The target is a BLUF domain-containing protein from Paracoccus.

Target sequence: MAVSVGDLRLNDMTMDAPAQKVERLSYCLYRSSAAPGLNAPALDYLLVKSRIRNQELGLSGCLHYENGIFFQWLEGPPSALYPLLSKLEEDSRHINFTVLDQGSLEQRIFDQWQMRFSDSQVASLFNWLTTQNKTEVSADDYAQNVKNFMKSIG

Starting binder sequence: SLSPEEADRLAERFAAELAALAEAAGLDSDDEEDRRLAREFSERSSEIVRRSALNGGRVPMSDLKLLGALARYQKLPFLAKFKFIFLDVVFFPR

Here is the predicted structure of the unmutated complex.
Amino acid sequence: MAVSVGDLRLNDMTMDAPAQKVERLSYCLYRSSAAPGLNAPALDYLLVKSRIRNQELGLSGCLHYENGIFFQWLEGPPSALYPLLSKLEEDSRHINFTVLDQGSLEQRIFDQWQMRFSDSQVASLFNWLTTQNKTEVSADDYAQNVKNFMKSIG
Amino acid sequence: SLSPEEADRLAERFAAELAALAEAAGLDSDDEEDRRLAREFSERSSEIVRRSALNGGRVPMSDLKLLGALARYQKLPFLAKFKFIFLDVVFFPR
């Protein structure tokens, strides 16, 4: 058995026991409304483009589409994720862009997917929200329940 | 929690947004029942917005279920999407 690390240029290793950078992952959960006139071919095209983009940027995620509303989970390196989110906020194919939750992530939920697609034939997010055992729903409850729903798809 | 005046303004803004969305969706029904159902949805959802604003942004589960039930009886597809727009307005106000 041979274990080989290529040429280690130790110029920067003059510091004893350098901290090895851990790959950081971030996620963002957001919703938006589909623009008027979005049809099935346009949705398919959006999914193809999203999958190519995610492969190129090292991102993974899930898109849930229900009643004209998009819910998206995107995850990956922050250096790829945050510039993309700025561009998506400007995208004319959807409106009322709202971030529900974001943060650091220890491991990907949708690692096998450039973009997993889900719609009401898979499961209904609204029904998920109304079947929770709670007497009231706050903004934090809503965001957490959508997050849990998206995780259940993965 | 918002003041009563702030809650009224939020509820009025929400109702205006619903009316604008219904108009933009081309809802020009001559059917009195369709207009009545849309008005009932608007009045009920605006009421819930007002109560939520007075209640620290919290929505009783019974109110959320009522919105879902009203949207299910609709022959008006835009109302199905509006229940999610309601959640956006209530939980993420401008």
């Amino acid at each position: 058995m041979a274990v080989s690390v290529g040429d280690l240029r130790l110029n920067d290793m003059t510091m004893d026991a350098p901290a090895q950078k851990v790959e950081r992952l971030s996620y963002c959960l957001y919703r938006s409304s589909a623009a008027p006139g979005l049809n099935a071919p346009a949705l398919d095209y959006l999914l193809v483009k999203s999958r190519i983009r995610n492969q190129e940027l090292g991102l993974s995620g899930c898109l849930h589409y229900e009643n004209g509303i998009f819910f998206q989970w995107l995850e990956g390196p922050p250096s790829a994720l945050y510039p993309l989110l700025s561009k998506l906020e400007e995208d004319s194919r959807h409106i009322n862009f709202t971030v529900l939750d974001q943060g650091s992530l220890e491991q990907r939920i949708f690692d096998q997917w450039q973009m997993r697609f889900s719609d009401s034939q898979v499961a209904s997010l609204f029904n998920w929200l109304t079947t929770q055992n709670k007497t009231e729903v706050s903004a934090d409850d809503y965001a957490q329940n959508v997050k849990n729903f998206m995780k259940s798809i993965g | 929690s918002l003041s009563p005046e702030e809650a009224d303004r939020l509820a009025e803004r929400f109702a205006a947004e619903l009316a604008a969305l219904a108009e933009a969706a081309g809802l020009d029904s001559d059917d009195e029942e369709d207009r009545r159902l849309a008005r009932e949805f608007s009045e009920r959802s605006s009421e819930i917005v007002r109560r939520s604003a007075l209640n620290g942004g919290r929505v009783p589960m019974s109110d959320l279920k009522l919105l879902g039930a009203l949207a299910r009886y609709q022959k008006l597809p835009f109302l199905a999407k509006f229940k999610f727009i309601f959640l956006d307005v209530v939980f993420f106000p401008r």

All the structures and binding outcomes described here come from computation, and none has been measured.

Trial 1 makes two mutations in the starting binder, our initial baseline: Met61 to Phe and Phe91 to Ile. The pair is predicted to be severely damaging. In the baseline, Met61 in helix 3 rests against the target's Thr130 and Thr135 and shares a backbone hydrogen bond with Thr135. Phe91 in helix 4 lies against target Val137, Ser138, Ala139 and Tyr142. The variant cannot be placed reliably on the target, so there are no new contacts to read, and the blame cannot be divided between the mutations. The baseline stands.

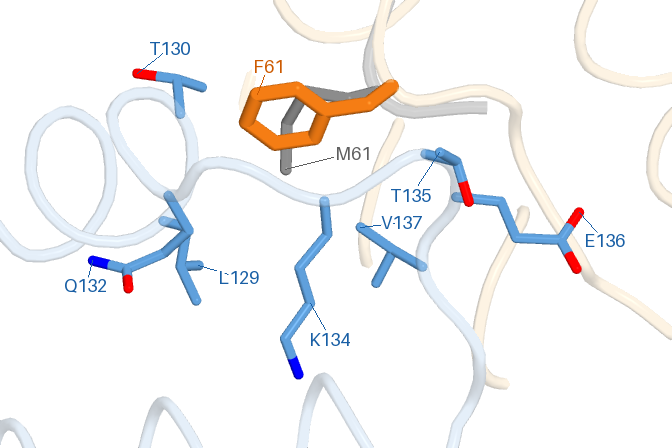
Binder Met61 to Phe near target Thr130, Thr135 and their neighbours, with the old side chain gray, the new one orange and target residues blue. Throughout, dashed lines are the polar contacts of just the one model drawn; the text goes by what most predictions agree on, which may be fewer bonds.

Trial 2 changes Gly68 to Ala in helix 3 and Ile85 to Phe in helix 4. Together they are predicted to be tolerated, with no clear gain or loss. Gly68 only grazes the target's Phe126, and alanine's methyl group makes fuller contact with that ring. Position 85 has no consistent contact with the target in either form. An added contact, then, need not make a better design. Neither mutation is kept.

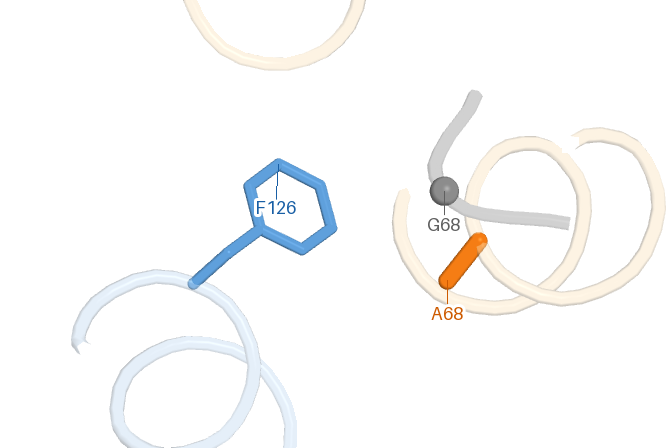
Binder Gly68 to Ala beside target Phe126.

Trial 3 tests Phe84 to Trp, and the modelled interface improves. This helix 4 residue sits among the target's Glu66, Asn67, Ile69, Phe71, Leu125 and Phe126, a largely hydrophobic patch with a polar rim. Tryptophan retains those neighbours, reaches target Leu129 and adds a hydrogen bond to Asn67. Its larger ring system probably fills the site better, and its ring NH offers a donor that phenylalanine lacks. Trp84 enters the baseline.

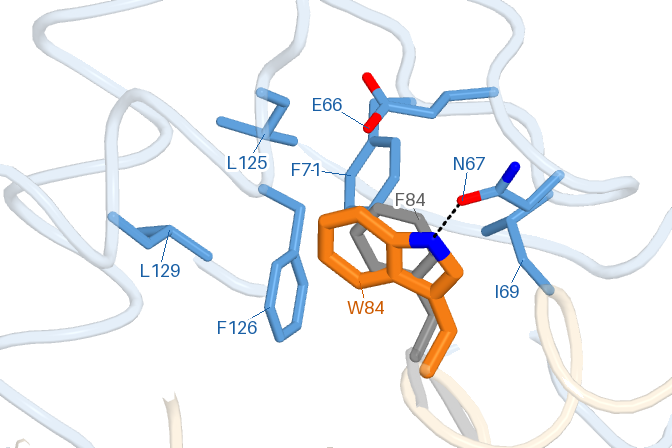
Binder Phe84 to Trp among target Glu66, Asn67, Ile69, Phe71, Leu125, Phe126 and Leu129.

In trial 4, the binder's loop residue Asn55 is changed to Asp. This is predicted to be damaging. In the current baseline, Asn55 makes only glancing contact with the target's Glu136. Aspartate has nearly the same shape but brings a negative charge close to that glutamate, and binder Arg58 also loses its contact with target Ser138. Repulsion between the acids is the likely cause, so Asn55 stays.

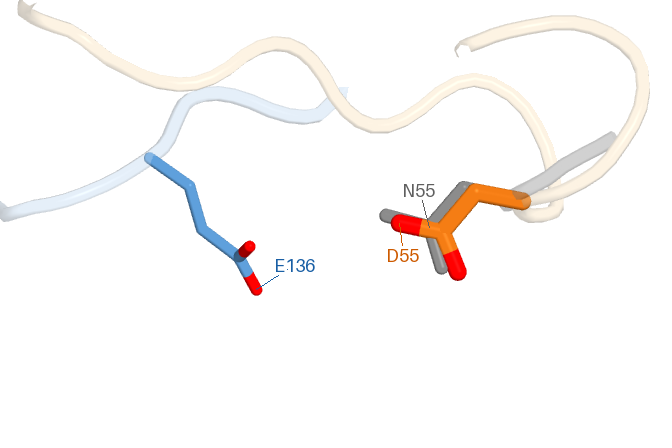
Binder Asn55 to Asp next to target Glu136.

Trial 5 changes Phe91 to Val. The modelled interface deteriorates sharply. Phenylalanine spans the target's Val137, Ser138, Ala139 and Tyr142, whereas the valine variant has no dependable bound arrangement. Valine is hydrophobic too, but it is short and branches close to the backbone, so it probably cannot cover the same surface. The mutation is dropped.

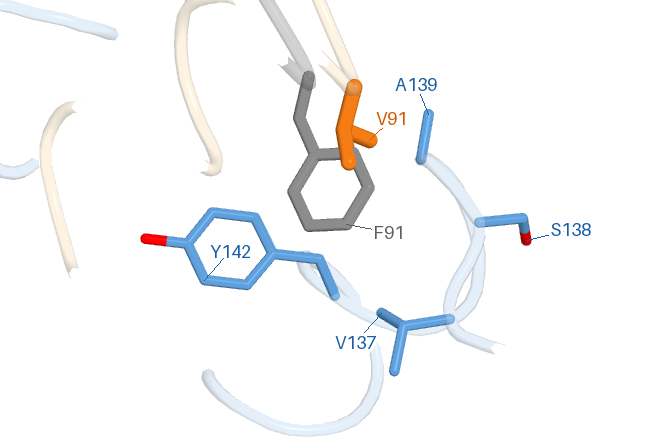
Binder Phe91 to Val with target Val137, Ser138, Ala139 and Tyr142.

Trial 6 combines Leu64 to Glu with Lys65 to Ala, both in helix 3. The result is predicted to be highly damaging. Leu64 normally touches the target's Phe126 and Thr130, and Lys65 also leans on Thr130. With both replaced, the position of the binder becomes uncertain. Putting a charge beside an aromatic ring could be costly, as could shortening the lysine, but this trial cannot separate the two. The baseline is unchanged.

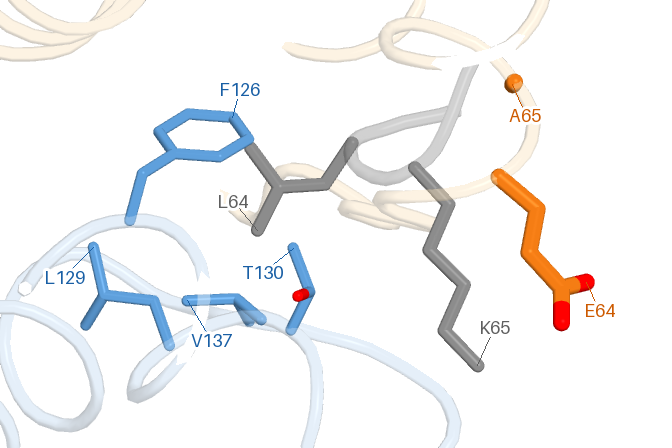
Binder Leu64 to Glu and Lys65 to Ala, laid onto the earlier design's pose, near target Phe126, Leu129, Thr130 and Val137.

Trial 7 takes Phe91 to Trp, and the modelled interface deteriorates. Tryptophan meets the same target residues as phenylalanine, from Val137 to Ala139 along with Tyr142. Elsewhere, however, binder Arg58 loses contact with target Ser138, and binder Asp88 loses a hydrogen bond to target Thr98. The bulkier ring may nudge the binder out of position without gaining anything in return. Phe91 is retained.

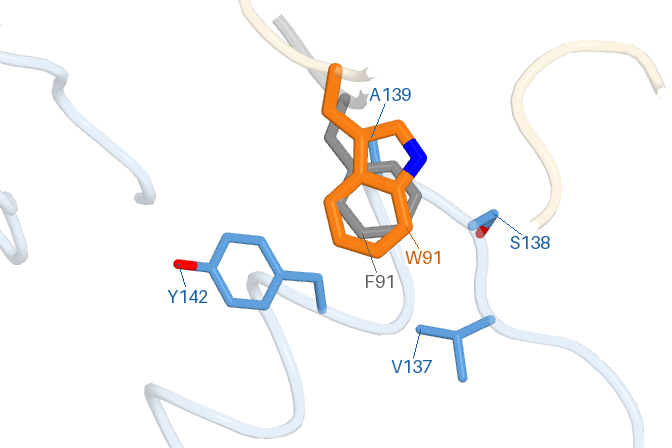
Binder Phe91 to Trp with target Val137, Ser138, Ala139 and Tyr142.

Trial 8 pairs Asp88 to Leu with Val89 to Phe in helix 4. The combination is predicted to be advantageous. Asp88 forms a salt bridge with the target's Arg31 and a hydrogen bond with Thr98. Leucine gives up both, and instead nestles against target Arg31, Asn96 and Thr98. Polar residues have nonpolar portions, and covering these may be worth more than a salt bridge that competes with water. Position 89 stays clear of the target before and after, but it could affect the binder's own structure, so the credit belongs to the pair. Both mutations join the baseline.

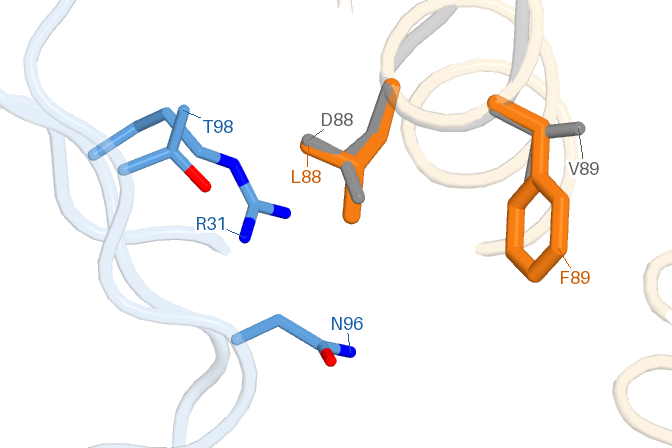
Binder Asp88 to Leu and Val89 to Phe, shown with target Arg31, Asn96 and Thr98.

Trial 9 introduces Leu64 to Phe and Phe92 to Met. Predicted binding deteriorates greatly. In the baseline, Leu64 contacts the target's Phe126 and Thr130, while Phe92, in the loop after helix 4, lies against target Thr98, Leu100 and Tyr142. No trustworthy complex emerges for the variant. Both replacements are hydrophobic, which suggests that shape matters at one site or both. Neither is adopted.

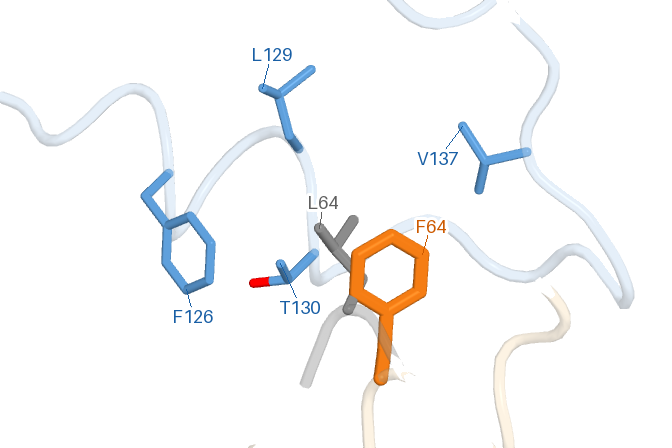
Binder Leu64 to Phe near target Phe126, Leu129, Thr130 and Val137.

Trial 10 changes Met61 to Gln, which is predicted to be very damaging. Methionine now fits against the target's Thr130, Lys134 and Thr135. Glutamine keeps the contact and backbone hydrogen bond with Thr135, and gains hydrogen bonds to the target backbone at Leu129 and Thr130. It loses the snug contact with Thr130 and Lys134, though, and binder Lys81 loses its hydrogen bond to the backbone of target Ala34. The new bonds apparently do not repay the cost of taking an amide out of water and giving up nonpolar contact. Met61 remains.

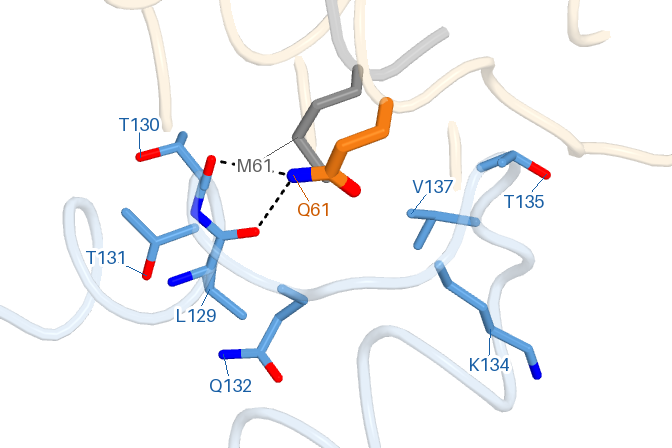
Binder Met61 to Gln among target Leu129, Thr130, Lys134, Thr135 and nearby residues.

Trial 11 reverses an earlier mutation, taking Trp84 to Phe. The modelled interface deteriorates. The smaller ring no longer reaches the target's Leu125 or Leu129 and cannot hydrogen-bond to Asn67. Binder Lys81 and Lys83 also lose their hydrogen bonds, to target Ala34 and Asn67 respectively. This agrees with trial 3 and supports the idea that the site suits tryptophan's size and donor group. The baseline keeps Trp84.

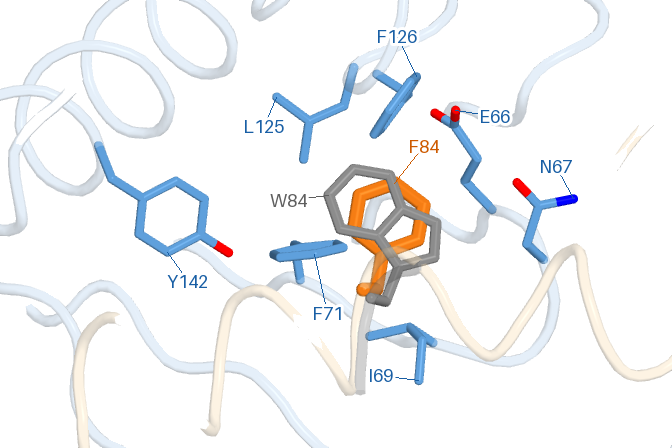
Binder Trp84 to Phe with target Glu66, Asn67, Ile69, Phe71, Leu125, Phe126 and Tyr142.

Trial 12 tests Lys65 to Arg. The swap is predicted to be severely damaging. Lysine lies against the target's Thr130, while arginine, with the same charge but a broader tip, makes no lasting contact with the target. That small difference does not readily explain so large an effect. Lys65 is left in place.

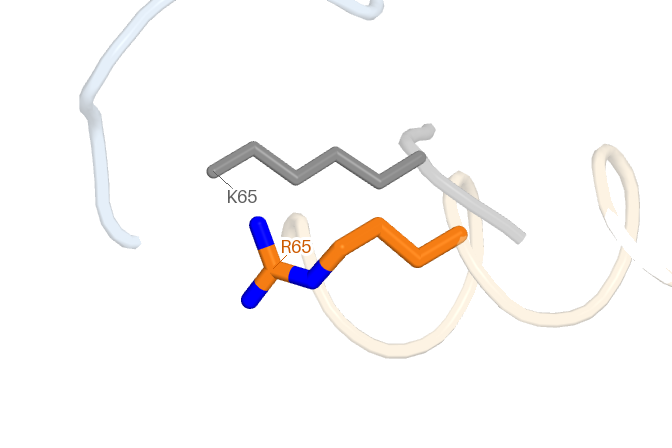
Binder Lys65 to Arg, with the old binder laid onto the new pose and no target residue close enough to draw.

Trial 13 combines Trp84 to Phe with Phe91 to Ile, and the modelled interface deteriorates drastically. The baseline has Trp84 in the patch around target Phe71 and Phe126, and Phe91 against target Val137 and Tyr142. Shrinking both leaves the binder without a well-defined placement. Phe84 alone did less harm in trial 11, so Ile91 probably adds to the loss, much as the similarly branched valine was harmful there. Both mutations are discarded.

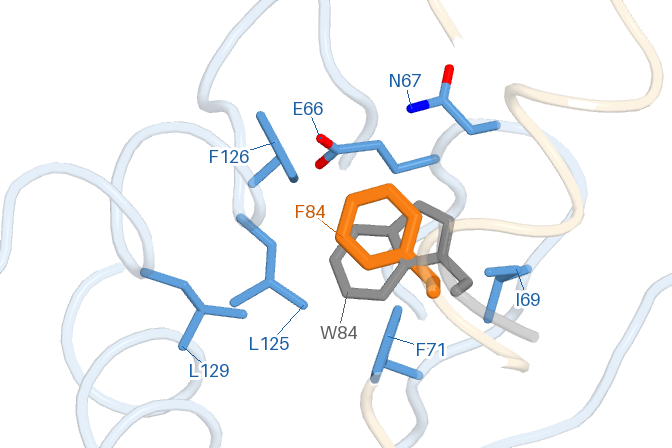
Binder Trp84 to Phe near target Asn67, Ile69, Phe71, Phe126, Leu129 and their neighbours.

In trial 14, Met61 is changed to His. This is predicted to be strongly damaging. Histidine preserves the contact and backbone hydrogen bond with the target's Thr135, but no longer fits against Thr130 or Lys134. Binder Lys65 comes away from target Thr130, and binder Lys81 and Lys83 lose their hydrogen bonds to target Ala34 and Asn67. Taken with glutamine, this suggests that the site prefers a flexible, nonpolar side chain. The baseline is unaltered.

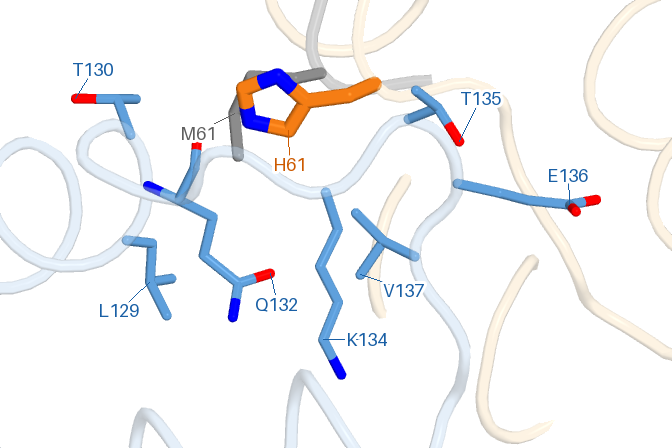
Binder Met61 to His among target Thr130, Lys134, Thr135 and surrounding residues.

Trial 15 makes the Phe92 to Met mutation alone. The modelled interface deteriorates steeply. Phenylalanine's contacts with the target's Thr98, Leu100 and Tyr142 give way to a complex too uncertain to interpret. A flat, rigid ring probably supports this end of the interface in a way that a flexible chain cannot. Met92 could therefore account for trial 9 by itself, leaving the effect of Phe64 unknown. Phe92 stays.

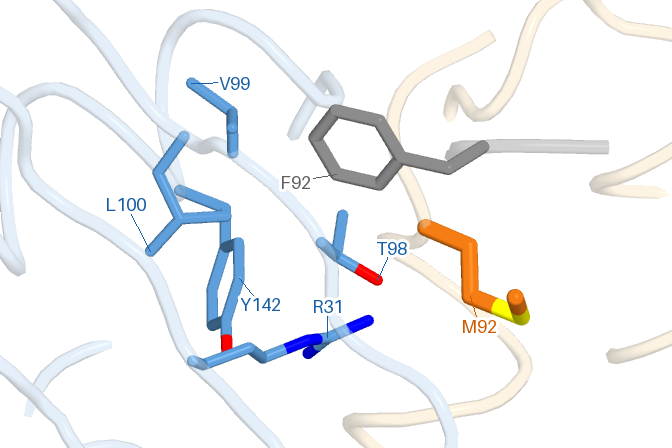
Binder Phe92 to Met near target Arg31, Thr98, Val99, Leu100 and Tyr142.

Trial 16 changes Lys83 to Tyr in helix 4, and this is predicted to be advantageous. Lysine touches the target's Phe126 and hydrogen-bonds to Asn67. Tyrosine gives up that bond and lies against both Phe126 and Thr130. In binder helix 3, Ala71 and Arg72 now also meet target Phe126, and Arg72 hydrogen-bonds to Thr130. Some contacts disappear: binder Lys65 with target Thr130, binder Lys81 with target Ala34, and binder Trp84 with target Glu66. The binder seems to resettle around Phe126, and enclosing that ring more fully may outweigh the losses. Tyr83 is carried into the baseline.

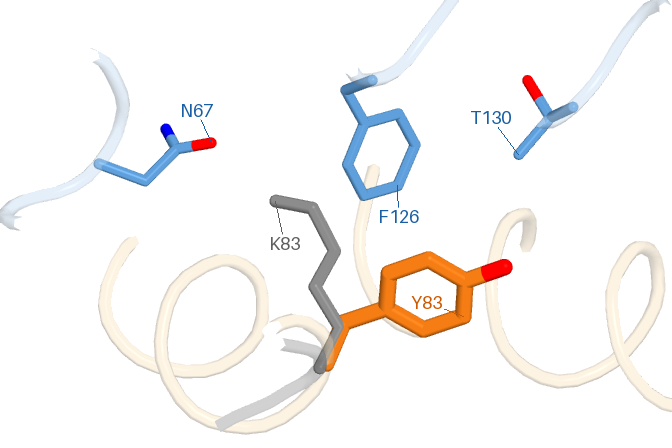
Binder Lys83 to Tyr with target Asn67, Phe126 and Thr130.

Trial 17 pairs Phe91 to Tyr with Arg94 to Glu. Together they are predicted to be heavily damaging. Tyrosine keeps phenylalanine's neighbours and adds a hydrogen bond to the backbone of the target's Val137. At the binder's C-terminus, Arg94 hydrogen-bonds to target Thr98, whereas glutamate finds no stable partner. Binder Tyr83 also loses contact with target Thr130. The added hydroxyl, the charge reversal or both could be responsible, and neither mutation is kept.

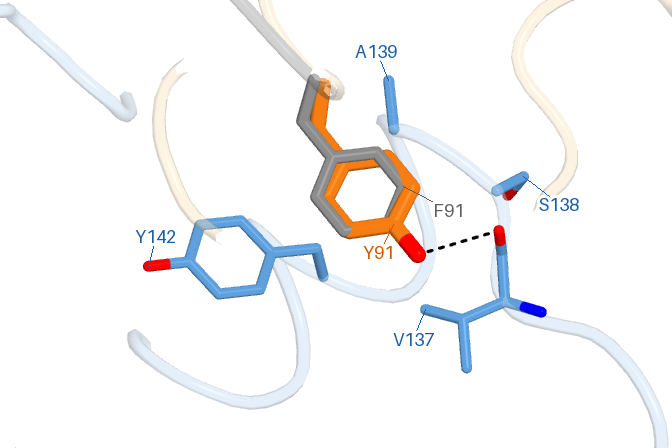
Binder Phe91 to Tyr with target Val137, Ser138, Ala139 and Tyr142.

The best design overall is the one from trial 16, which carries Lys83 to Tyr, Phe84 to Trp, Asp88 to Leu and Val89 to Phe. It is predicted to bind far better than the starting design, and its interface is modelled with confidence.

Final binder sequence: SLSPEEADRLAERFAAELAALAEAAGLDSDDEEDRRLAREFSERSSEIVRRSALNGGRVPMSDLKLLGALARYQKLPFLAKFYWIFLLFVFFPR

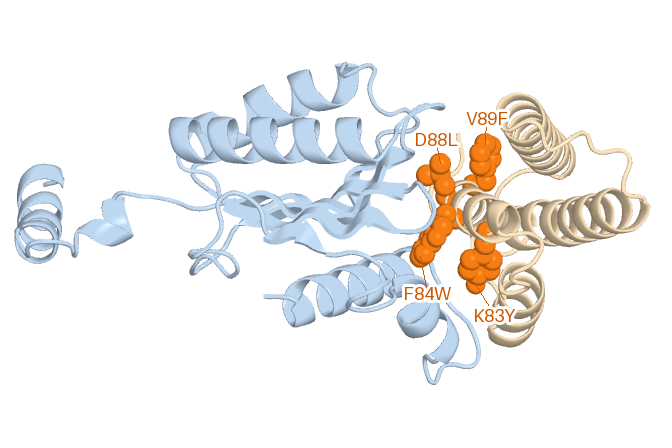
The whole final complex, with the target pale blue, the binder pale orange and the side chains that differ from the start shown as orange spheres.

For this target, the predictions favor well-fitted aromatic and nonpolar side chains along binder helix 4 and the loop after it. Position 84 does best with tryptophan, which covers the target patch from Ile69 and Phe71 to Leu125, Phe126 and Leu129 while hydrogen-bonding to Asn67. Tyrosine at 83 covers target Phe126 and Thr130, helped by binder Ala71 and Arg72. Leucine at 88, against target Arg31, Asn96 and Thr98, is favored in combination with phenylalanine at 89. Positions 91 and 92 favor phenylalanine, both in contact with target Tyr142.

Along the target loop from Lys134 to Ser138, the predictions favor methionine at binder position 61, backbone hydrogen bonds from binder Val59 and Met61, and the salt bridge between binder Arg58 and target Glu136. Binder Leu64, Lys65 and Arg94 are best left alone, though the reasons are less certain. The changes to avoid are an acid at 55, glutamine or histidine at 61, arginine at 65, a smaller or bulkier side chain at 91, and methionine at 92. Across these models, a close fit appears to matter more than an extra hydrogen bond.